Target, a putative tail fiber assembly protein from Enterobacterales: MVRSQKCELMKTPFTSAQWQQQAGYEKQHLMGVAKEHIASLQYAVDLKMATDEEQAALAEWKKYCVLLNRVDCSAAPDIQWPELPS

Starting nanobody: QVQLQESGGGLVQAGGSLRLSCAASGRTFYLSYNGWFRQAPGKEREFVATIDRFLKLPYYTDSVKGRFTISRDNAKNTVYLQMNSLKPDDTAVYYCAAPTPLKRQFTSPEGYDYWGQGTQVTVSS

The two are predicted to dock like this:
């Protein structure tokens, strides 16, 4: 009997609508985190004070925002979240 | 890159209460839910409760429903487990756990990637 996979999905803590709402809040939160990292790194680049590591980090956070913005929360809980920059 | 530290365990008589805390530090902004598990000697770790970060929706295993309450304080990055009407069968090491975002198996240890060191709860008869 393949009860465990079916039961786990059917008995998760959240309904489908709650999963979608949770995903929306999570996406909004992660966008805010990325924005804060980008803002501080962008200042360093704009002032020509950025290290090579800071320039690379800025590019990675911007890429993260692009990927994150494409996340479709209506697909929750089956969402592939982009990995956070290192 | 996330550290979890439990506190609040101890020895208590049956019918008593304890409140466990789990403080998270490090890259906590990525954690979307937290769980409590427990492990008695010689037994496998079992699910106790979980709570999500954003909606604060709790979920409990049947044996603790109505006796335990999970809550969280997002400003302190701390999750609590209020344990009332404790029974000797609740005796175990209690672990706080947190996932990476790639896992959504809330009631299984495989759904969690970060674990605290555990806090002992002993309920005497």
């Amino acid at each position: 009997m393949v009860r465990s996979q079916k039961c786990e999905l059917m008995k998760t803590p959240f309904t489908s609508a709650q999963w979608q709402q949770q995903a929306g809040y999570e996406k909004q939160h992660l966008m805010g985190v990325a924005k804060e990292h980008i803002a501080s790194l962008q200042y360093a680049v704009d002032l020509k004070m950025a290290t090579d590591e800071e320039q690379a980090a800025l590019a990675e956070w911007k890429k993260y925002c692009v990927l994150l913005n494409r996340v479709d929360c209506s697909a929750a809980p089956d969402i592939q979240w982009p990995e956070l920059p290192s | 890159q996330v550290q979890l530290q439990e506190s609040g365990g101890g020895l208590v008589q049956a019918g008593g209460s304890l409140r466990l805390s789990c403080a998270a530090s490090g890259r906590t902004f990525y954690l979307s839910y937290n769980g409590w598990f427990r492990q008695a000697p010689g037994k496998e770790r079992e699910f106790v409760a979980t709570i999500d970060r954003f909606l604060k929706l709790p979920y409990y295993t049947d044996s603790v429903k109505g006796r335990f309450t999970i809550s969280r304080d997002n400003a302190k990055n701390t999750v609590y487990l209020q344990m009332n009407s404790l029974k000797p069968d609740d005796t175990a090491v209690y672990y706080c756990a947190a996932p990476t975002p790639l896992k959504r198996q809330f009631t299984s240890p495989e759904g969690y990637d970060y674990w605290g060191q555990g806090t002992q709860v002993t309920v005497s008869s």

The site comprises helical target residues, mainly between Q18 and H37, and loop residues at P13, F14 and between P77 and S86. Numbering is sequential along each chain, not by an antibody scheme. All structures and effects on binding come from a prediction model, and none is measured. Each design is compared with the parent, the best binder up to that point.

## Design 1

Y30F/S32D/L102K alters CDR1 and CDR3 of the starting binder, which has no reliable pose and so no assignable contacts. Carrying these swaps, the binder is predicted to interact more weakly than the parent. It too is unplaced, so contacts offer no explanation.

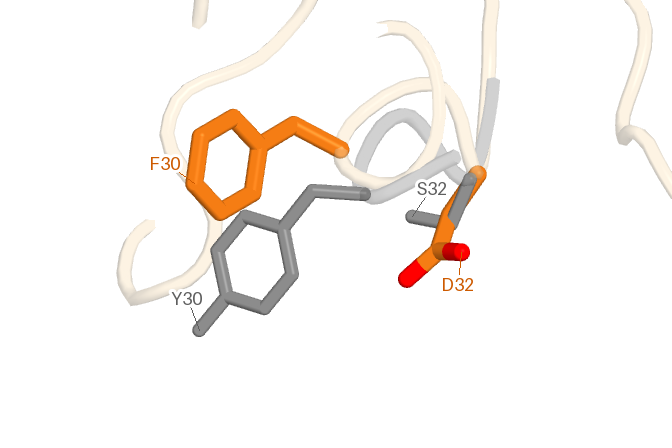
Y30F and S32D, old binder overlaid on the new pose, with old side chains gray, new ones orange and no target residue (blue in close-ups) near enough to draw. Dashes in these pictures mark polar contacts in a single prediction; the text follows the consensus of the predictions, so the two can differ.

## Design 2

Consider S32G/F54Q/Y59E, which removes a CDR1 hydroxyl and two CDR2 rings. Predicted affinity is lowered. The pose stays uncertain, although losing aromatic surface could play a part.

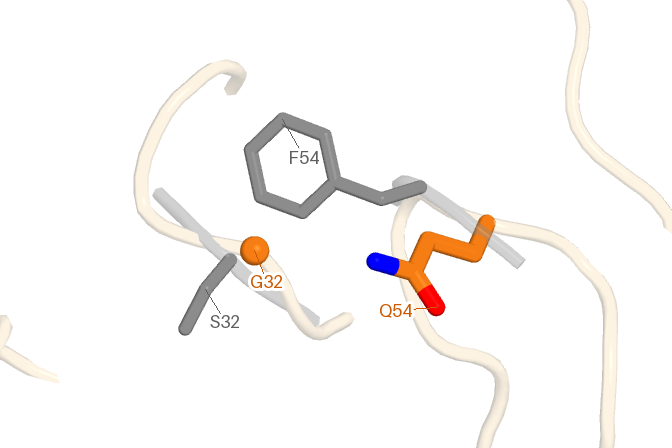
F54Q and S32G, old binder overlaid on the new pose, with no target residue nearby.

## Design 3

D52S/R53K/L55M removes a negative charge from CDR2 and makes two conservative swaps. The variant looks like neither a better nor a worse binder in the model. No dependable pose emerges, and the parent stays.

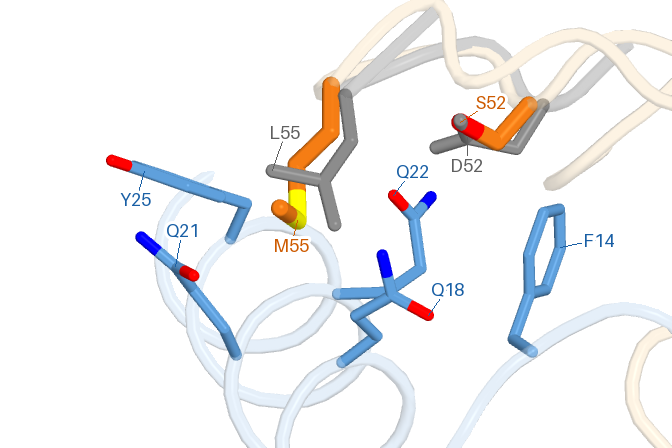
L55M and D52S with target F14, Q18, Q21, Q22 and Y25.

## Design 4

T50S/F54Y/Y59H trims a methyl group, adds a hydroxyl and shrinks a ring, all in CDR2. It is predicted to be detrimental to binding. With neither binder placed reliably, the cause is unknown.

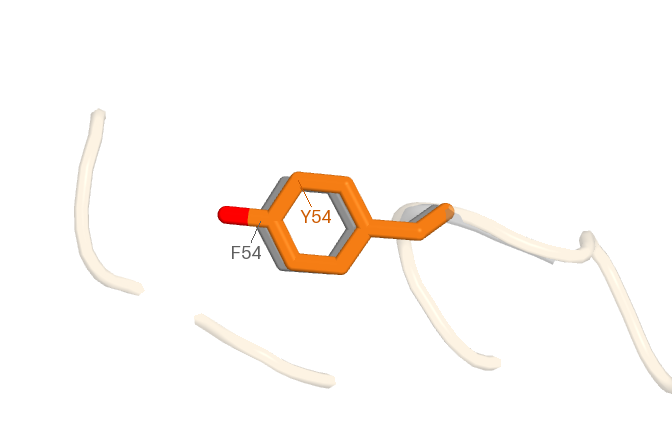
F54Y, old binder overlaid on the new pose, with no target residue nearby.

## Design 5

R27M/F54V/L57F removes a CDR1 charge and shifts aromatic bulk along CDR2. The modelled bond with the target is weaker than in the parent. Again no trustworthy contacts explain it.

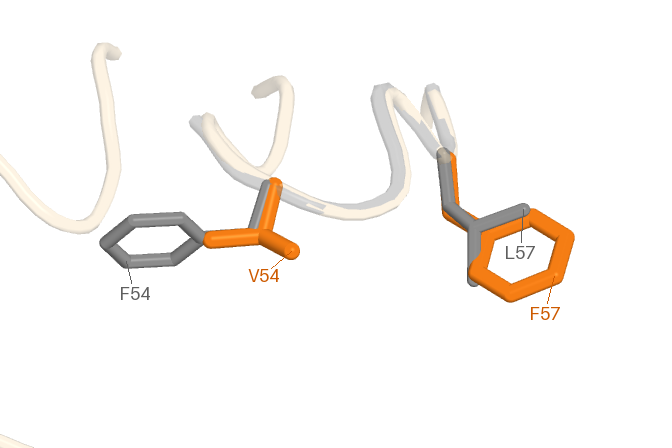
F54V and L57F, old binder overlaid on the new pose, with no target residue nearby.

## Design 6

Y30S/Y33F/L102I changes CDR1 and CDR3 of the still unplaced binder. Against the target, this form is predicted to perform better, and it becomes the parent.

A defined pose appears. F33 rests against target F14, W19 and Q22, while S30 grazes target L84 and I102 grazes target W81. A ring without a hydroxyl plausibly suits this largely aromatic patch, but no swap is tested alone.

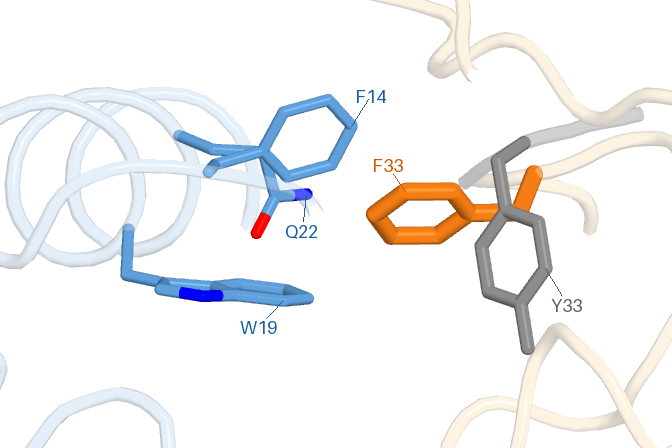
Y33F with target F14, W19 and Q22.

## Design 7

F33R/D52P/L55F/F106Y alters F33 on that patch, D52 against target Q22, L55 along target Q21, Q22 and Y25, and F106 on target W19. The predicted interaction is far weaker, and the pose dissolves. Charge on the aromatic patch or a proline distorting CDR2 could be responsible.

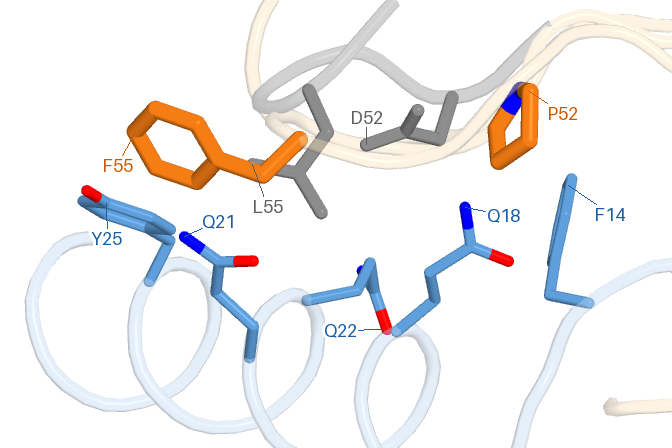
L55F and D52P overlaid on the parent's pose, with target Q21, Q22 and Y25.

## Design 8

Consider F29Y/D52S/P101Y. F29 lies on target V33, W61 and L84, with a backbone hydrogen bond to target H29. D52 meets target Q22, and P101 brushes target E26 and W81. Predicted affinity is essentially unchanged, so the parent stays.

Y101 lies against target W81 and hydrogen-bonds to the target P82 backbone, and binder F54 and L55 gain contacts with Q22. However, Y29 loses L84 and S52 only skims Q22, so gains and losses may cancel.

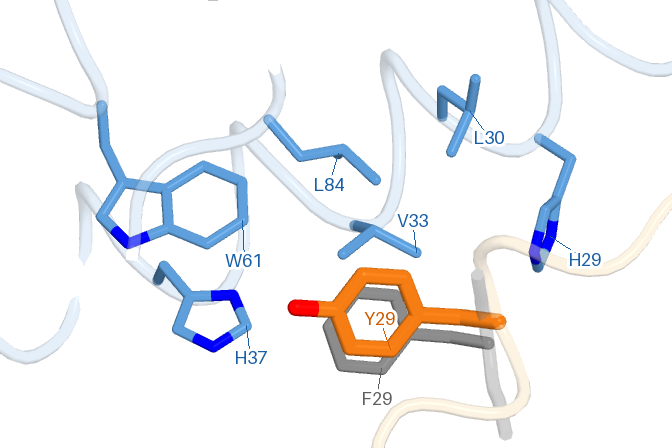
F29Y with target H29, V33, W61 and L84.

## Design 9

S32R/R53N/F54Q/P101W replaces S32, hydrogen-bonded to target E26, and F54, which covers target Y25, E26 and H29. R53 and P101 make only glancing contacts. The variant looks like a far worse binder in the model, with no settled pose. Arginine may be too long for serine's place, and glutamine lacks the flat face of F54.

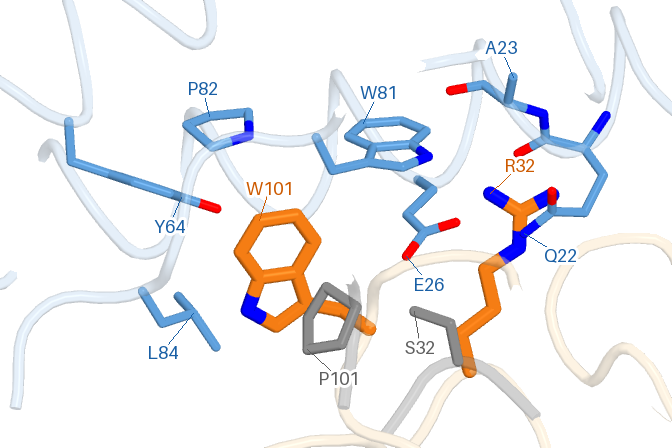
P101W and S32R overlaid on the parent's pose, with target E26, W81 and P82.

## Design 10

S32R/R53V/L55V changes the serine at target E26, the arginine grazing target H29 and the leucine along target Q21, Q22 and Y25. It is predicted to be detrimental, and the pose becomes uncertain. An opposite charge near E26 is apparently not enough, and valine may not reach as far as leucine.

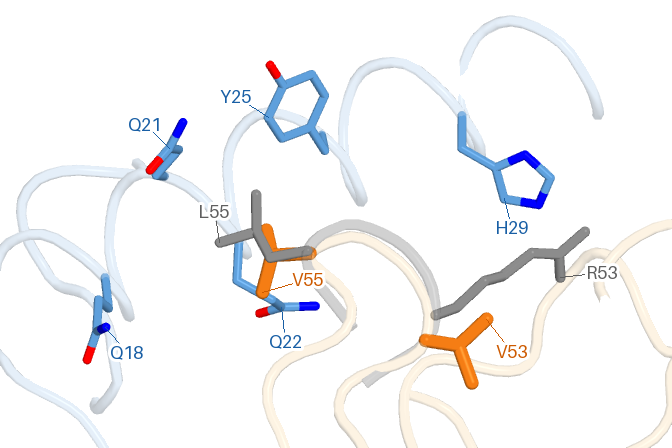
L55V and R53V overlaid on the parent's pose, with target Q22, Y25 and H29.

## Design 11

F33I/L55F/Y59R/R104M alters F33 on the aromatic patch, L55 on the target helix, Y59 on target P13, and R104, which has no stable contact. The modelled bond is far weaker, and placement is unreliable. Reshaping several packing side chains at once probably spoils the fit.

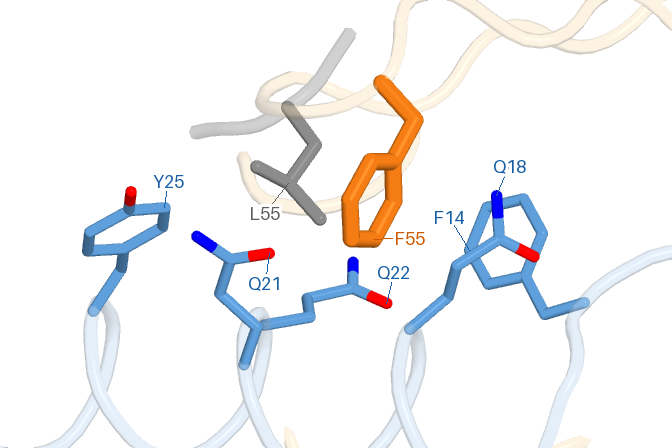
L55F with target Q21, Q22 and Y25.

## Design 12

F29Y/T100R/P101Y revisits F29 near target V33 and P101 near target W81, and adds a charge at T100, which has no lasting contact. This form is predicted to perform better and becomes the parent.

Y29 keeps target H29, V33 and L84 but leaves W61. Y101 again engages W81 and the P82 backbone, and R100 just reaches target E83. Design 8 shares both tyrosines, so the difference points to a favorable charge near E83, to retaining D52, or to both.

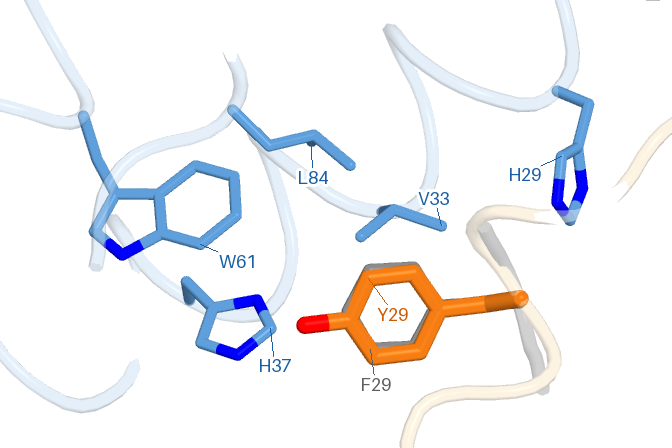
F29Y with target H29, V33, W61 and L84.

## Design 13

F33W/F54L/Y59L changes the rings lying on target Q22 (F33), on Y25, E26 and H29 (F54), and on P13 (Y59). The predicted interaction is far weaker, with no clear pose. Tryptophan may crowd its site, while leucines offer less flat surface.

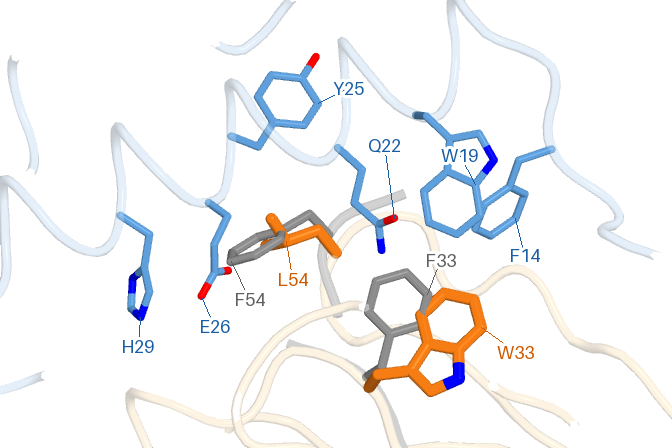
F54L and F33W with target W19, Q22, Y25, E26 and H29.

## Design 14

Consider F54L/I102R/R104K. F54 covers the target helix, I102 sits on target W19, and R104 now lies on target P77 and forms a salt bridge with target D78. Predicted affinity is sharply lowered, and the pose is lost. Burying a charge against W19 is a plausible cause, although F54L recurs too.

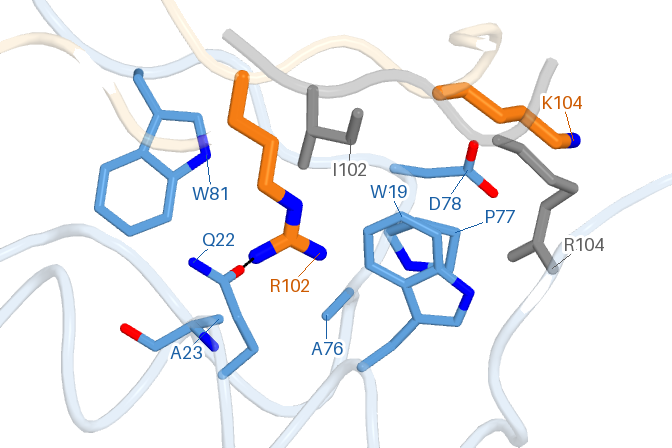
I102R and R104K with target W19, P77, D78 and W81.

## Design 15

F33I/F54A/L57K replaces F33 at target Q22, F54 on the helix and L57 against target F14 and Q18. The variant looks like a far worse binder in the model and cannot be placed reliably. Removing two rings and putting a charge beside F14 probably erodes the nonpolar contact.

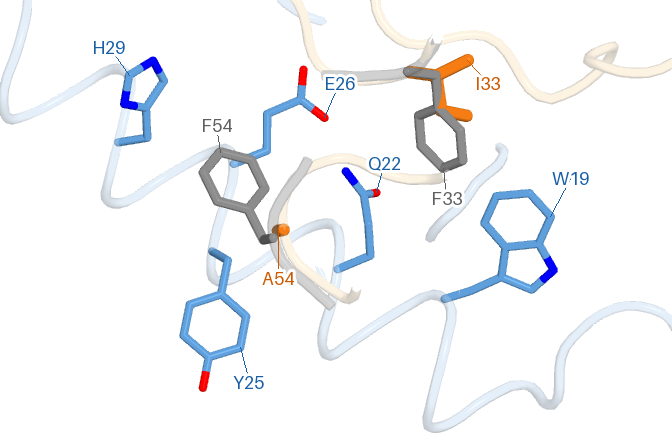
F54A and F33I overlaid on the parent's pose, with target Q22, Y25, E26 and H29.

## Design 16

S32D/L57Y/R104I/F106Q alters S32 at target E26, L57 at target F14 and Q18, R104 at target D78, and F106 on target P13, F14 and W19. It is predicted to be strongly detrimental, leaving no defined pose. Aspartate may repel E26, isoleucine cannot pair with D78, and glutamine poorly replaces a ring.

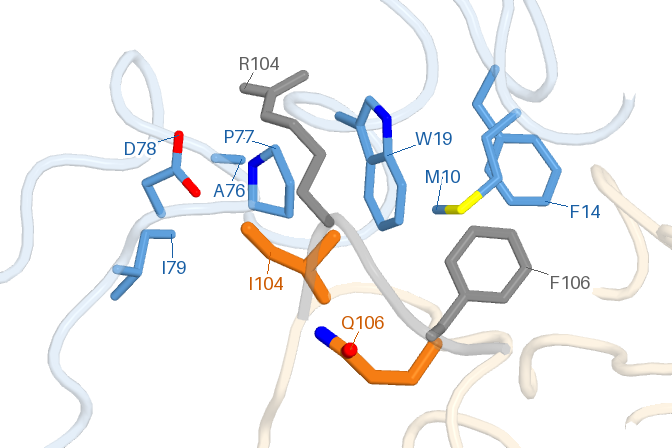
F106Q and R104I overlaid on the parent's pose, with target F14, W19, P77 and D78.

## Design 17

D52S/P99L/T107D/S108K changes D52, against target Q22, and three CDR3 residues without persistent contacts. The modelled bond is stronger, and this design becomes the parent.

S52 hydrogen-bonds to Q22. Binder F33 shifts from Q22 to target W19, R53 settles on target H29 and F54 gains Q22, while S32 loses its packing against target E26. The CDR3 swaps stay off the target but may reshape the loop. D52S also appears in the neutral designs 3 and 8, so it cannot take sole credit.

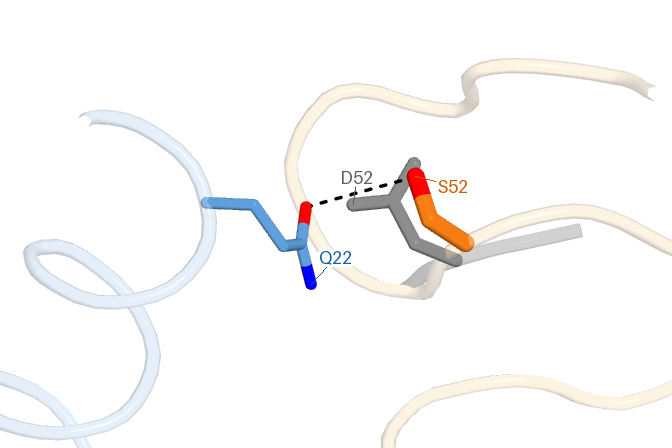
D52S with target Q22.

## Design 18

R27F/Y29S/F54Y/Y59R replaces R27, hydrogen-bonded to the target P85 backbone, Y29 on target V33 and L84, F54 on the helix and Y59 on target P13. This form is predicted to perform far worse.

F27 meets L84 but loses the hydrogen bond, and S29 keeps only the backbone bond to target H29. Y54 loses target Q22, and R59 moves to target T12 and F14. Binder R53, L55 and I102 also shed contacts, suggesting a broad loosening.

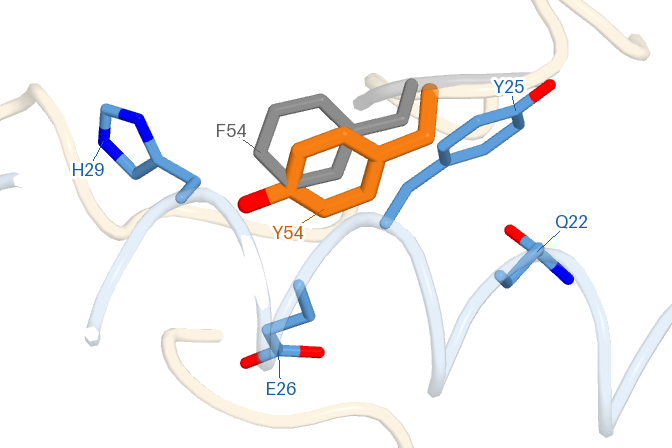
F54Y with target Q22, Y25, E26 and H29.

## Design 19

F33G/F54V/L57I alters F33 on target F14 and W19, F54 on target Q22, Y25, E26 and H29, and L57 on target F14 and Q18. The predicted interaction is far weaker.

G33 loses contact, V54 retains only Y25, and I57 trades Q18 for Q22. Hydrogen bonds from binder S32, L55 and I102 disappear, so the rings may also position their polar neighbors.

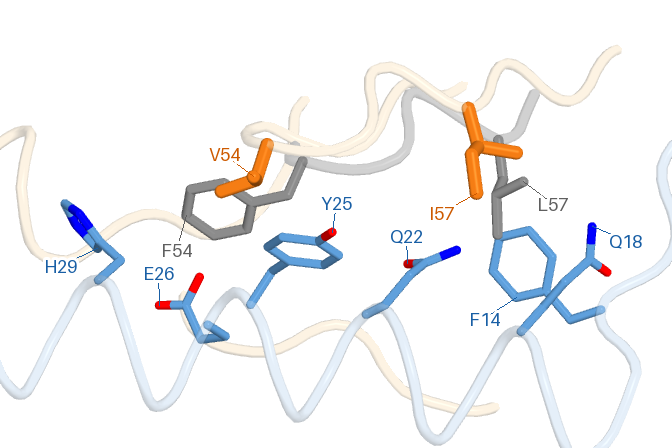
F54V and L57I with target F14, Q22, Y25, E26 and H29.

## What the predictions favor

Design 17 is the best overall, combining Y30S/Y33F/L102I, F29Y/T100R/P101Y and D52S/P99L/T107D/S108K. It is predicted to bind far better than the start, with a moderately confident interface.

Final sequence: QVQLQESGGGLVQAGGSLRLSCAASGRTYSLSFNGWFRQAPGKEREFVATISRFLKLPYYTDSVKGRFTISRDNAKNTVYLQMNSLKPDDTAVYYCAALRYIKRQFDKPEGYDYWGQGTQVTVSS

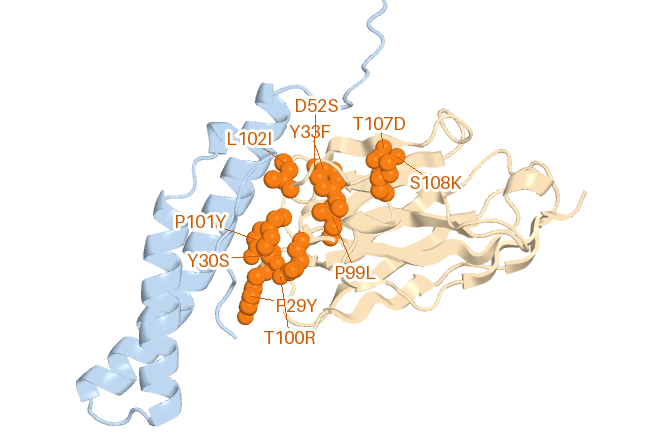
The final complex, target pale blue and binder pale orange, with side chains that differ from the start as orange spheres.

The predictions favor a nonpolar, ring-rich core. Binder F33 and F106 cover target F14 and W19, and F54 spans the helix from Q22 to H29. Binder L55, L57 and I102 supply aliphatic packing, while Y29, Y59 and Y101 lie on target V33, P13 and W81, respectively.

Around that core, the model favors small hydrogen-bonding residues, with binder S32 at target E26 and S52 at target Q22. Arginines suit the target's C-terminal loop, where R100 pairs with E83, R104 pairs with D78 and R27 bonds to the P85 backbone.

Because swaps always come in groups, individual roles are inferred. The predictions nonetheless argue against replacing binder F33 or F54, putting charges at 32, 57 or 102, and giving up the ring at 106 or the salt bridge at 104.